User: The target is a brain-like fatty acid-binding protein from Mollusca: MAGLQQFVGSWQETEKDGFEEMANALGLPADKKQMYQDAHTTISYAVSGDTVTINVGLVGAPGGRQFTFKLGEHYDSADLDGSPMKSLVNVEGDKLVEKHTNQNLHGAEMNIQRWIEGDKMMVKTTCNGLSMMSKYSKID

The starting antibody Fv, with VH and VL each numbered sequentially: VH: QVQLVQSGAEVKKPGASVKVSCKAFGYLFKYAAIHWVRQAPGQGLEWVGWIFFGYGLARYAQKFQGRVTMTRDTSISTAYMELSRLRSDDTAVYYCARGILNLDLYLDSWGQGTMVTVSS VL: DIQMTQSPSSVSASVGDRVTIACQASQYGQEEVNWYQQRPGKAPQLLIYKTSNLHSGVPSRFSGSGSGTDFTLTINSLQPEDFATYYCQQDFWLPLTFGGGTKLEIK

Backbone model:
Amino acid sequence: MAGLQQFVGSWQETEKDGFEEMANALGLPADKKQMYQDAHTTISYAVSGDTVTINVGLVGAPGGRQFTFKLGEHYDSADLDGSPMKSLVNVEGDKLVEKHTNQNLHGAEMNIQRWIEGDKMMVKTTCNGLSMMSKYSKID
Amino acid sequence: QVQLVQSGAEVKKPGASVKVSCKAFGYLFKYAAIHWVRQAPGQGLEWVGWIFFGYGLARYAQKFQGRVTMTRDTSISTAYMELSRLRSDDTAVYYCARGILNLDLYLDSWGQGTMVTVSS
Amino acid sequence: DIQMTQSPSSVSASVGDRVTIACQASQYGQEEVNWYQQRPGKAPQLLIYKTSNLHSGVPSRFSGSGSGTDFTLTINSLQPEDFATYYCQQDFWLPLTFGGGTKLEIK
Repeated sequence: MAGLQQFVGSWQETEKDGFEEMANALGLPADKKQMYQDAHTTISYAVSGDTVTINVGLVGAPGGRQFTFKLGEHYDSADLDGSPMKSLVNVEGDKLVEKHTNQNLHGAEMNIQRWIEGDKMMVKTTCNGLSMMSKYSKID
Repeated sequence: QVQLVQSGAEVKKPGASVKVSCKAFGYLFKYAAIHWVRQAPGQGLEWVGWIFFGYGLARYAQKFQGRVTMTRDTSISTAYMELSRLRSDDTAVYYCARGILNLDLYLDSWGQGTMVTVSS
Repeated sequence: DIQMTQSPSSVSASVGDRVTIACQASQYGQEEVNWYQQRPGKAPQLLIYKTSNLHSGVPSRFSGSGSGTDFTLTINSLQPEDFATYYCQQDFWLPLTFGGGTKLEIK
């Protein structure tokens, strides 16, 4: 829990780099690729006791999804297109280290690392040996 | 607030196809999904599938795979559901309803329904 | 797929009564549930989203609650317009799945 405090609050994705190469390599259908390429996410973190609550949304869209979990314990989640996922989040040093497995893509695994550089949250996403980078700005 | 207005009732023979339209009046958010839900006489609600209006991505319930096609025309704010190889147990009222893609799965606006009757 | 079990299938009640309708999800402890009202001959209408939030324009006599896999819709002080069929719907994964419905009839 101690290493999680630096992520508490609300964040908005402002940049992504390497998405098109990853999407092409994963064979994403054109409509899905275009949707994910256009979309920028929001995420917020809150901690209460041993429980972490995240809220995930899209910039410029109403609503969002909330997930509640404990570090080191698998929890059920969903992808942007509604696909069922299993997720696991841990803190390793100054990073969040995450594993997300999509139930409908033959167990395809997405590994995410998050860390702070100055006033930005840096996010590295790795899938099938390819990586992309995202940057998030704090929005309070 | 969006209003959804559907095409009129259809009577079809087994083996035919039907195409139901759903026109949106008012603002359709770019991430809006149009869901199709049917209700056989005296029965409950059954999800048929959805189409992501802005991008044309569609997903169908497994039961309807291979028989249903969902499309949309963004220039006239209209979604379509086409169901082929109709059977008598496809007789139902077919509703379109708005949701936002994957972020919230509640359906906050519903069309008036289109009765599709399949009889020999 | 998440199955939704709704009970009772029907209930008879009088104007002014309090009615509670139950809905149970088949799996997962993080489900949210939406509730719809369907008057005879009409399309369903959203009443409650994400378990406990009243949709715009819905009277305060309607309330929703629940957690885990167990959810309820409560109608306080029934009005004549409340005699309808009510459906729950899970708000977690596609495919969307609905409860079997509860028909609320005037006594």

Reply: All effects on binding described here, like the structures behind them, come from a prediction model and not from experiments.

User: What does VH F29T/Y55V/L103Q do as a first step?

Reply: It is predicted to bind far worse. In the parent sequence, VH F29 rests on target G60 and A61, VH Y55 hydrogen-bonds to target D38, and VH L103 meets target L58, R65 and L80. Smaller or more polar side chains probably give up these contacts, though no reliable complex emerges.

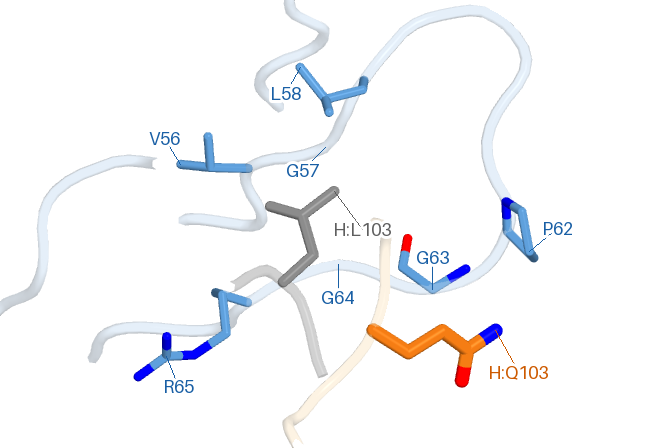
VH L103Q, overlaid on the parent pose near target L58 and R65, with the old side chain gray, the new one orange and target residues blue. Throughout, dashed lines are the polar contacts of just the one model drawn; a bond that most other predictions lack is treated as absent in the text.

User: How about VH G56A/L57N?

Reply: The calculation disfavors it. VH G56 only grazes target D31, while VH L57 lies against target M35. Polar asparagine may suit that methionine poorly, but the variant's placement is uncertain.

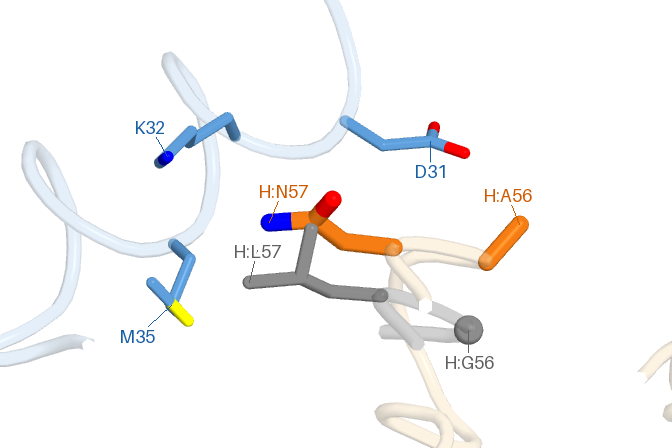
VH G56A/L57N beside target D31, K32 and M35.

User: And VH I100Y/N102E with VL F92E?

Reply: This is much less likely to bind, by the model. Both VH positions start with little contact, whereas VL F92 sits against target F67 and D76. Glutamate could be repelled by that aspartate, although there is no dependable structure to check.

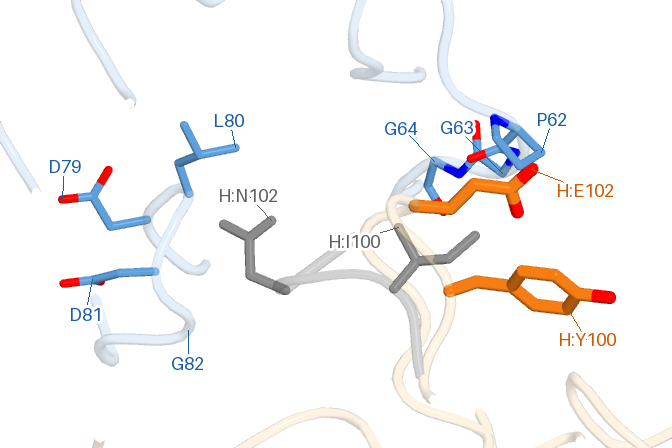
VH I100Y/N102E, overlaid on the parent pose near target P62, D79 and D81.

User: What about VH Y55K/R59E with VL L94I?

Reply: It is predicted to be very damaging. VH Y55 normally covers target Q34, M35 and D38, and VH R59 forms a salt bridge with target D81, which VL L94 just brushes. The new contacts are unresolved, but ring loss and charge reversal are both plausible causes.

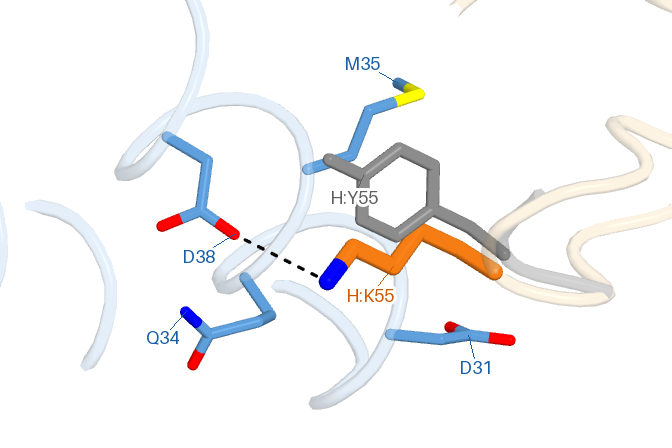
VH Y55K near target Q34, M35 and D38.

User: Suppose the step is VH Y55K/G56Y.

Reply: The calculation strongly disfavors it and settles on no clear arrangement. Lysine could in principle pair with target D38, but lacks the broad ring of VH Y55. Tyrosine at VH 56 may also crowd the helix at target D31.

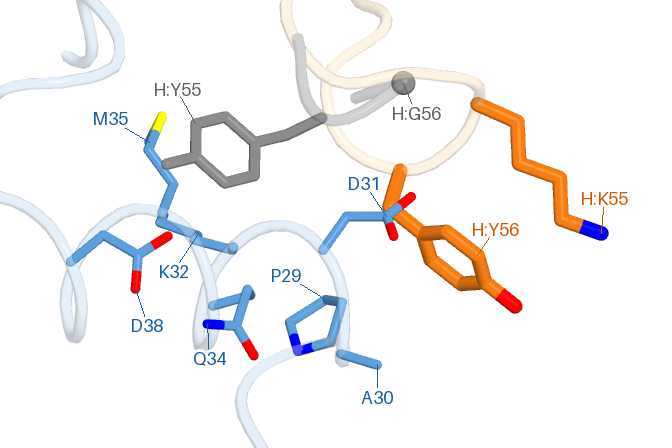
VH Y55K/G56Y, overlaid on the parent pose near target D31, M35 and D38.

User: What happens with VH N102Y and VL F92W?

Reply: The variant is predicted to bind more weakly. VH N102 skims target R65, and VL F92 already contacts target F67 and D76. Bulkier groups may not fit, though the geometry is too uncertain to say.

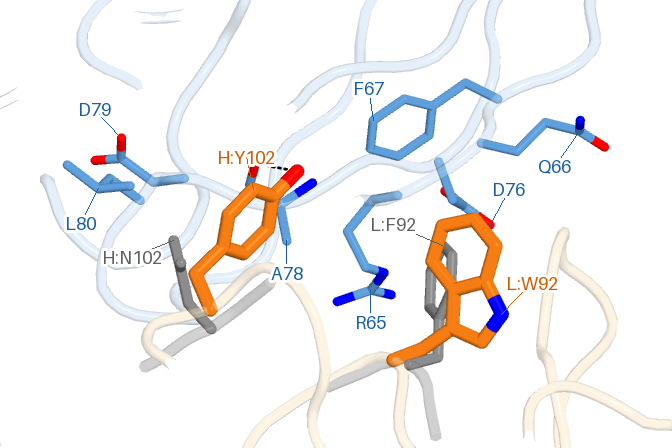
VH N102Y and VL F92W around target R65, F67 and D76.

User: And VH L57Y/L103M?

Reply: This is predicted to bind better and becomes the parent sequence. VH Y57 keeps leucine's contact with target M35, extends to target D31 and K32, and hydrogen-bonds to target D81, linking a helix to a loop. VH M103 stays on target R65, trading L58 and L80 for F67. VH R59 also gains a hydrogen bond to target S83. Tyrosine's reach is a plausible explanation, but the two changes arrive together.

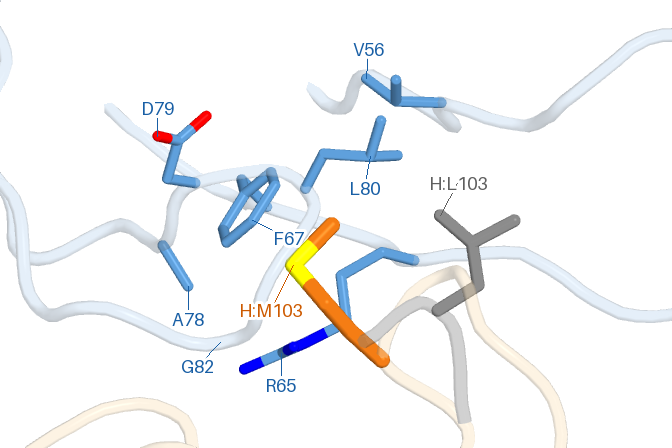
VH L103M among target R65, F67 and L80.

User: How does VH M103D with VL W93M fare?

Reply: By the model, it is far less likely to bind. VH M103 had leaned on target R65 and F67, and VL W93 on target D76 and P84. No trustworthy complex results, but burying a charge and removing a large ring could each be costly.

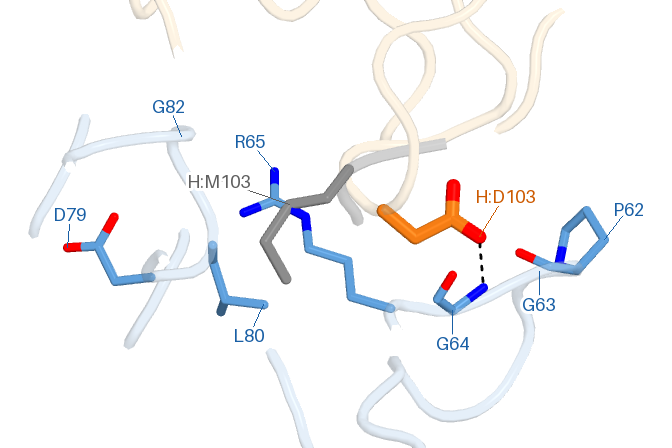
VH M103D near target R65, D79 and L80.

User: What about VH Y31G/Y57L?

Reply: It is predicted to bind much worse. Glycine removes the VH side chain touching target L58 and A61, and leucine cannot make VH Y57's hydrogen bond to target D81. Either loss may matter, and the variant cannot be placed reliably.

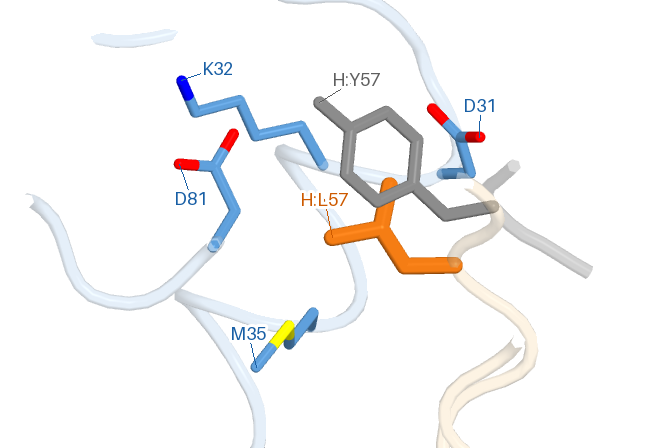
VH Y57L beside target D31, K32, M35 and D81.

User: And VH Y57S/L101S?

Reply: The pair is heavily disfavored by the calculation. VH Y57 spans target M35 and D81, while VH L101 nestles against target L58 and L80. Serines are probably too small and polar for these roles, though their contacts remain undetermined.

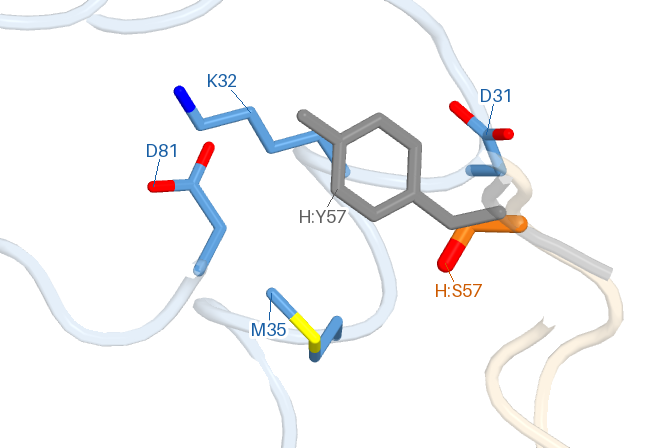
VH Y57S near target M35 and D81.

User: What does VH Y55N/N102Q do?

Reply: It is predicted to bind worse. VH N55 exchanges tyrosine's contacts with target Q34, M35 and D38 for a hydrogen bond to the target D31 backbone. VH Q102 settles against target L58, while VH L101 loses target L80. The gains apparently fail to replace the lost packing.

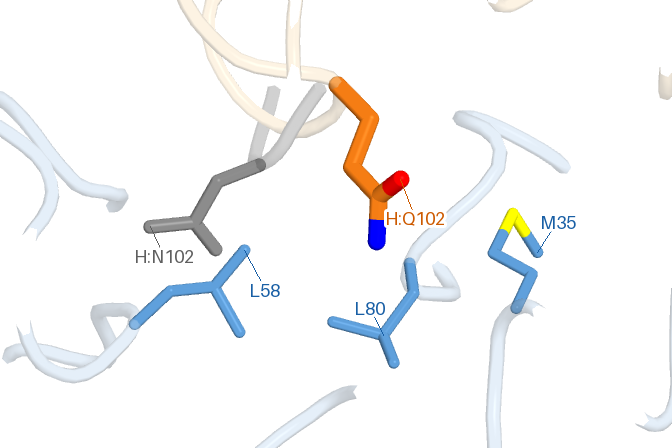
VH N102Q near target M35, L58 and L80, with the old binder overlaid on the new pose.

User: How about VL Q30N/E31V/F92L?

Reply: This is predicted to bind far more tightly, and all three changes enter the parent sequence. The shorter VL N30 keeps its contact with target F67 and its hydrogen bond to the target T68 backbone, adding one to target D76. VL L92 retains its backbone bond to target R65 but gives up the ring's packing. VL 31 has no steady contact before or after, although removing a negative charge might help near this aspartate-rich site. No single change can be credited.

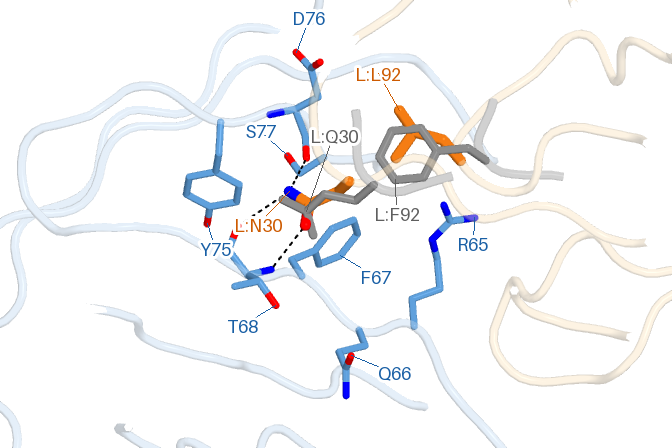
VL Q30N/F92L among target R65, F67, T68 and D76.

User: And VH F52I/M103L?

Reply: The calculation strongly favors it, so both changes carry forward. VH I52 contacts target M35 just as phenylalanine did. The restored VH L103 adds target V56 to R65 and L80. Nearby, VH L101 gains target M35 and VH R59 engages target D81 more fully, while some contacts elsewhere disappear. Branched aliphatic side chains may fit this hydrophobic patch more snugly, though their separate contributions are unknown.

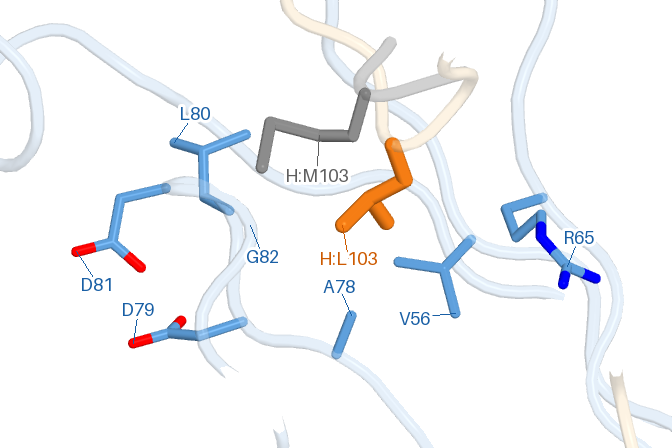
VH M103L among target V56, R65 and L80.

User: What follows from VH Y57F with VL L94I?

Reply: This step is predicted to be damaging. VH F57 preserves the ring's packing but loses the hydrogen bond to target D81, while VL I94 holds target G82 as leucine did. That points to the missing hydroxyl, without excluding an effect from VL.

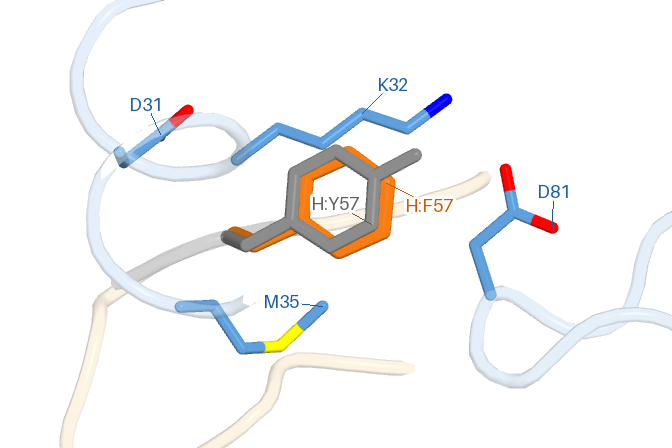
VH Y57F beside target D31, K32, M35 and D81.

User: And VH Y57R/D104E with VL L92I?

Reply: It is predicted to bind much more weakly. VH R57 forms salt bridges with target D31 and D81, but leaves target M35 and approaches the positive target K32. VH E104 reaches target G63, and VL 92 shifts from target S77 to R65. Lost packing and repulsion may outweigh the new bridges.

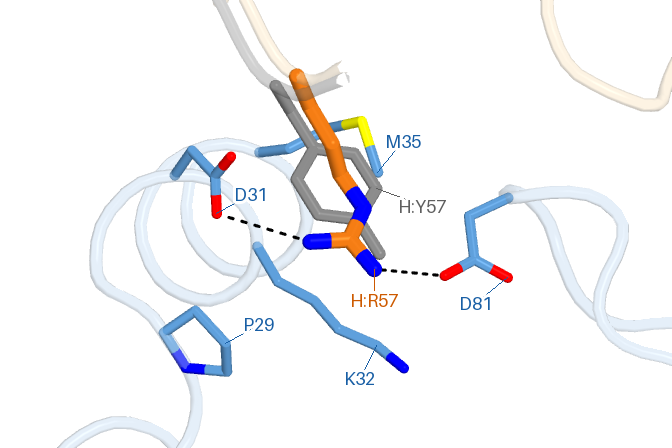
VH Y57R near target D31, K32 and D81.

User: What about VH Y57T with VL L92V?

Reply: The model makes this far less likely to bind. VH T57 touches target M35 and hydrogen-bonds to target D31, but no longer reaches target K32 or D81. VL V92 swaps packing against target S77 for a backbone bond to target R65. Threonine seems too short to link helix and loop.

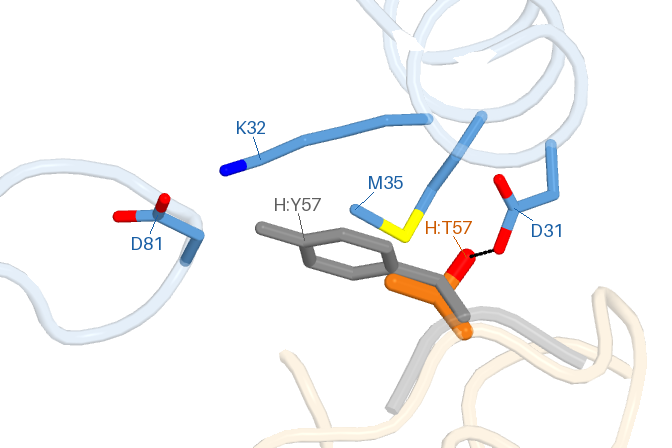
VH Y57T beside target D31, M35 and D81.

User: And VH D104E with VL D91N?

Reply: The pair is predicted to be tolerated, with binding about unchanged, so the parent sequence stays. VH E104 hydrogen-bonds to the backbone of target G64, which aspartate only grazed. VL N91 keeps its backbone bond to target R65, and VL E32 gains a salt bridge there. The contacts do not explain the lack of benefit.

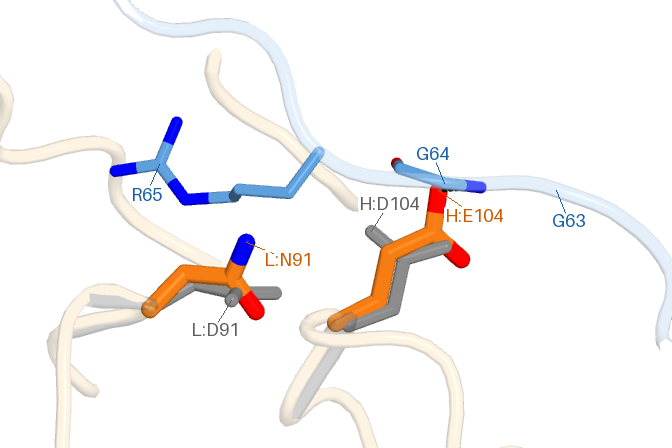
VH D104E and VL D91N near target G63, G64 and R65.

User: Which design ranks highest, and what does this target want?

Reply: The design with VH F52I/L57Y and VL Q30N/E31V/F92L leads, and is predicted to bind far better than the start: VH: QVQLVQSGAEVKKPGASVKVSCKAFGYLFKYAAIHWVRQAPGQGLEWVGWIIFGYGYARYAQKFQGRVTMTRDTSISTAYMELSRLRSDDTAVYYCARGILNLDLYLDSWGQGTMVTVSS VL: DIQMTQSPSSVSASVGDRVTIACQASQYGNVEVNWYQQRPGKAPQLLIYKTSNLHSGVPSRFSGSGSGTDFTLTINSLQPEDFATYYCQQDLWLPLTFGGGTKLEIK

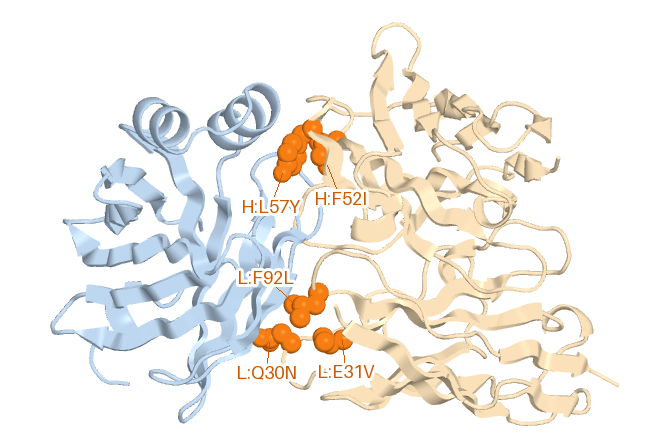
The final complex, with the target pale blue, the binder pale orange and side chains differing from the start as orange spheres.

The predictions favor tyrosines at VH 55 and 57, with rings against target M35 and hydrogen bonds to target D38 and D81, respectively. They also favor aliphatic VH I52, L101 and L103 over target M35, V56, L58 and L80, with VH R59 pairing with target D81. In VL, the preferred combination is N30 for hydrogen bonding, V31 and L92, with the W93 ring against target D76 and P84.

The calculation disfavors variants that replace either of those tyrosines, reverse the charge at VH 59, or put polar side chains at VH 101 or 103. Because every step combines changes, these preferences for individual positions remain inferences.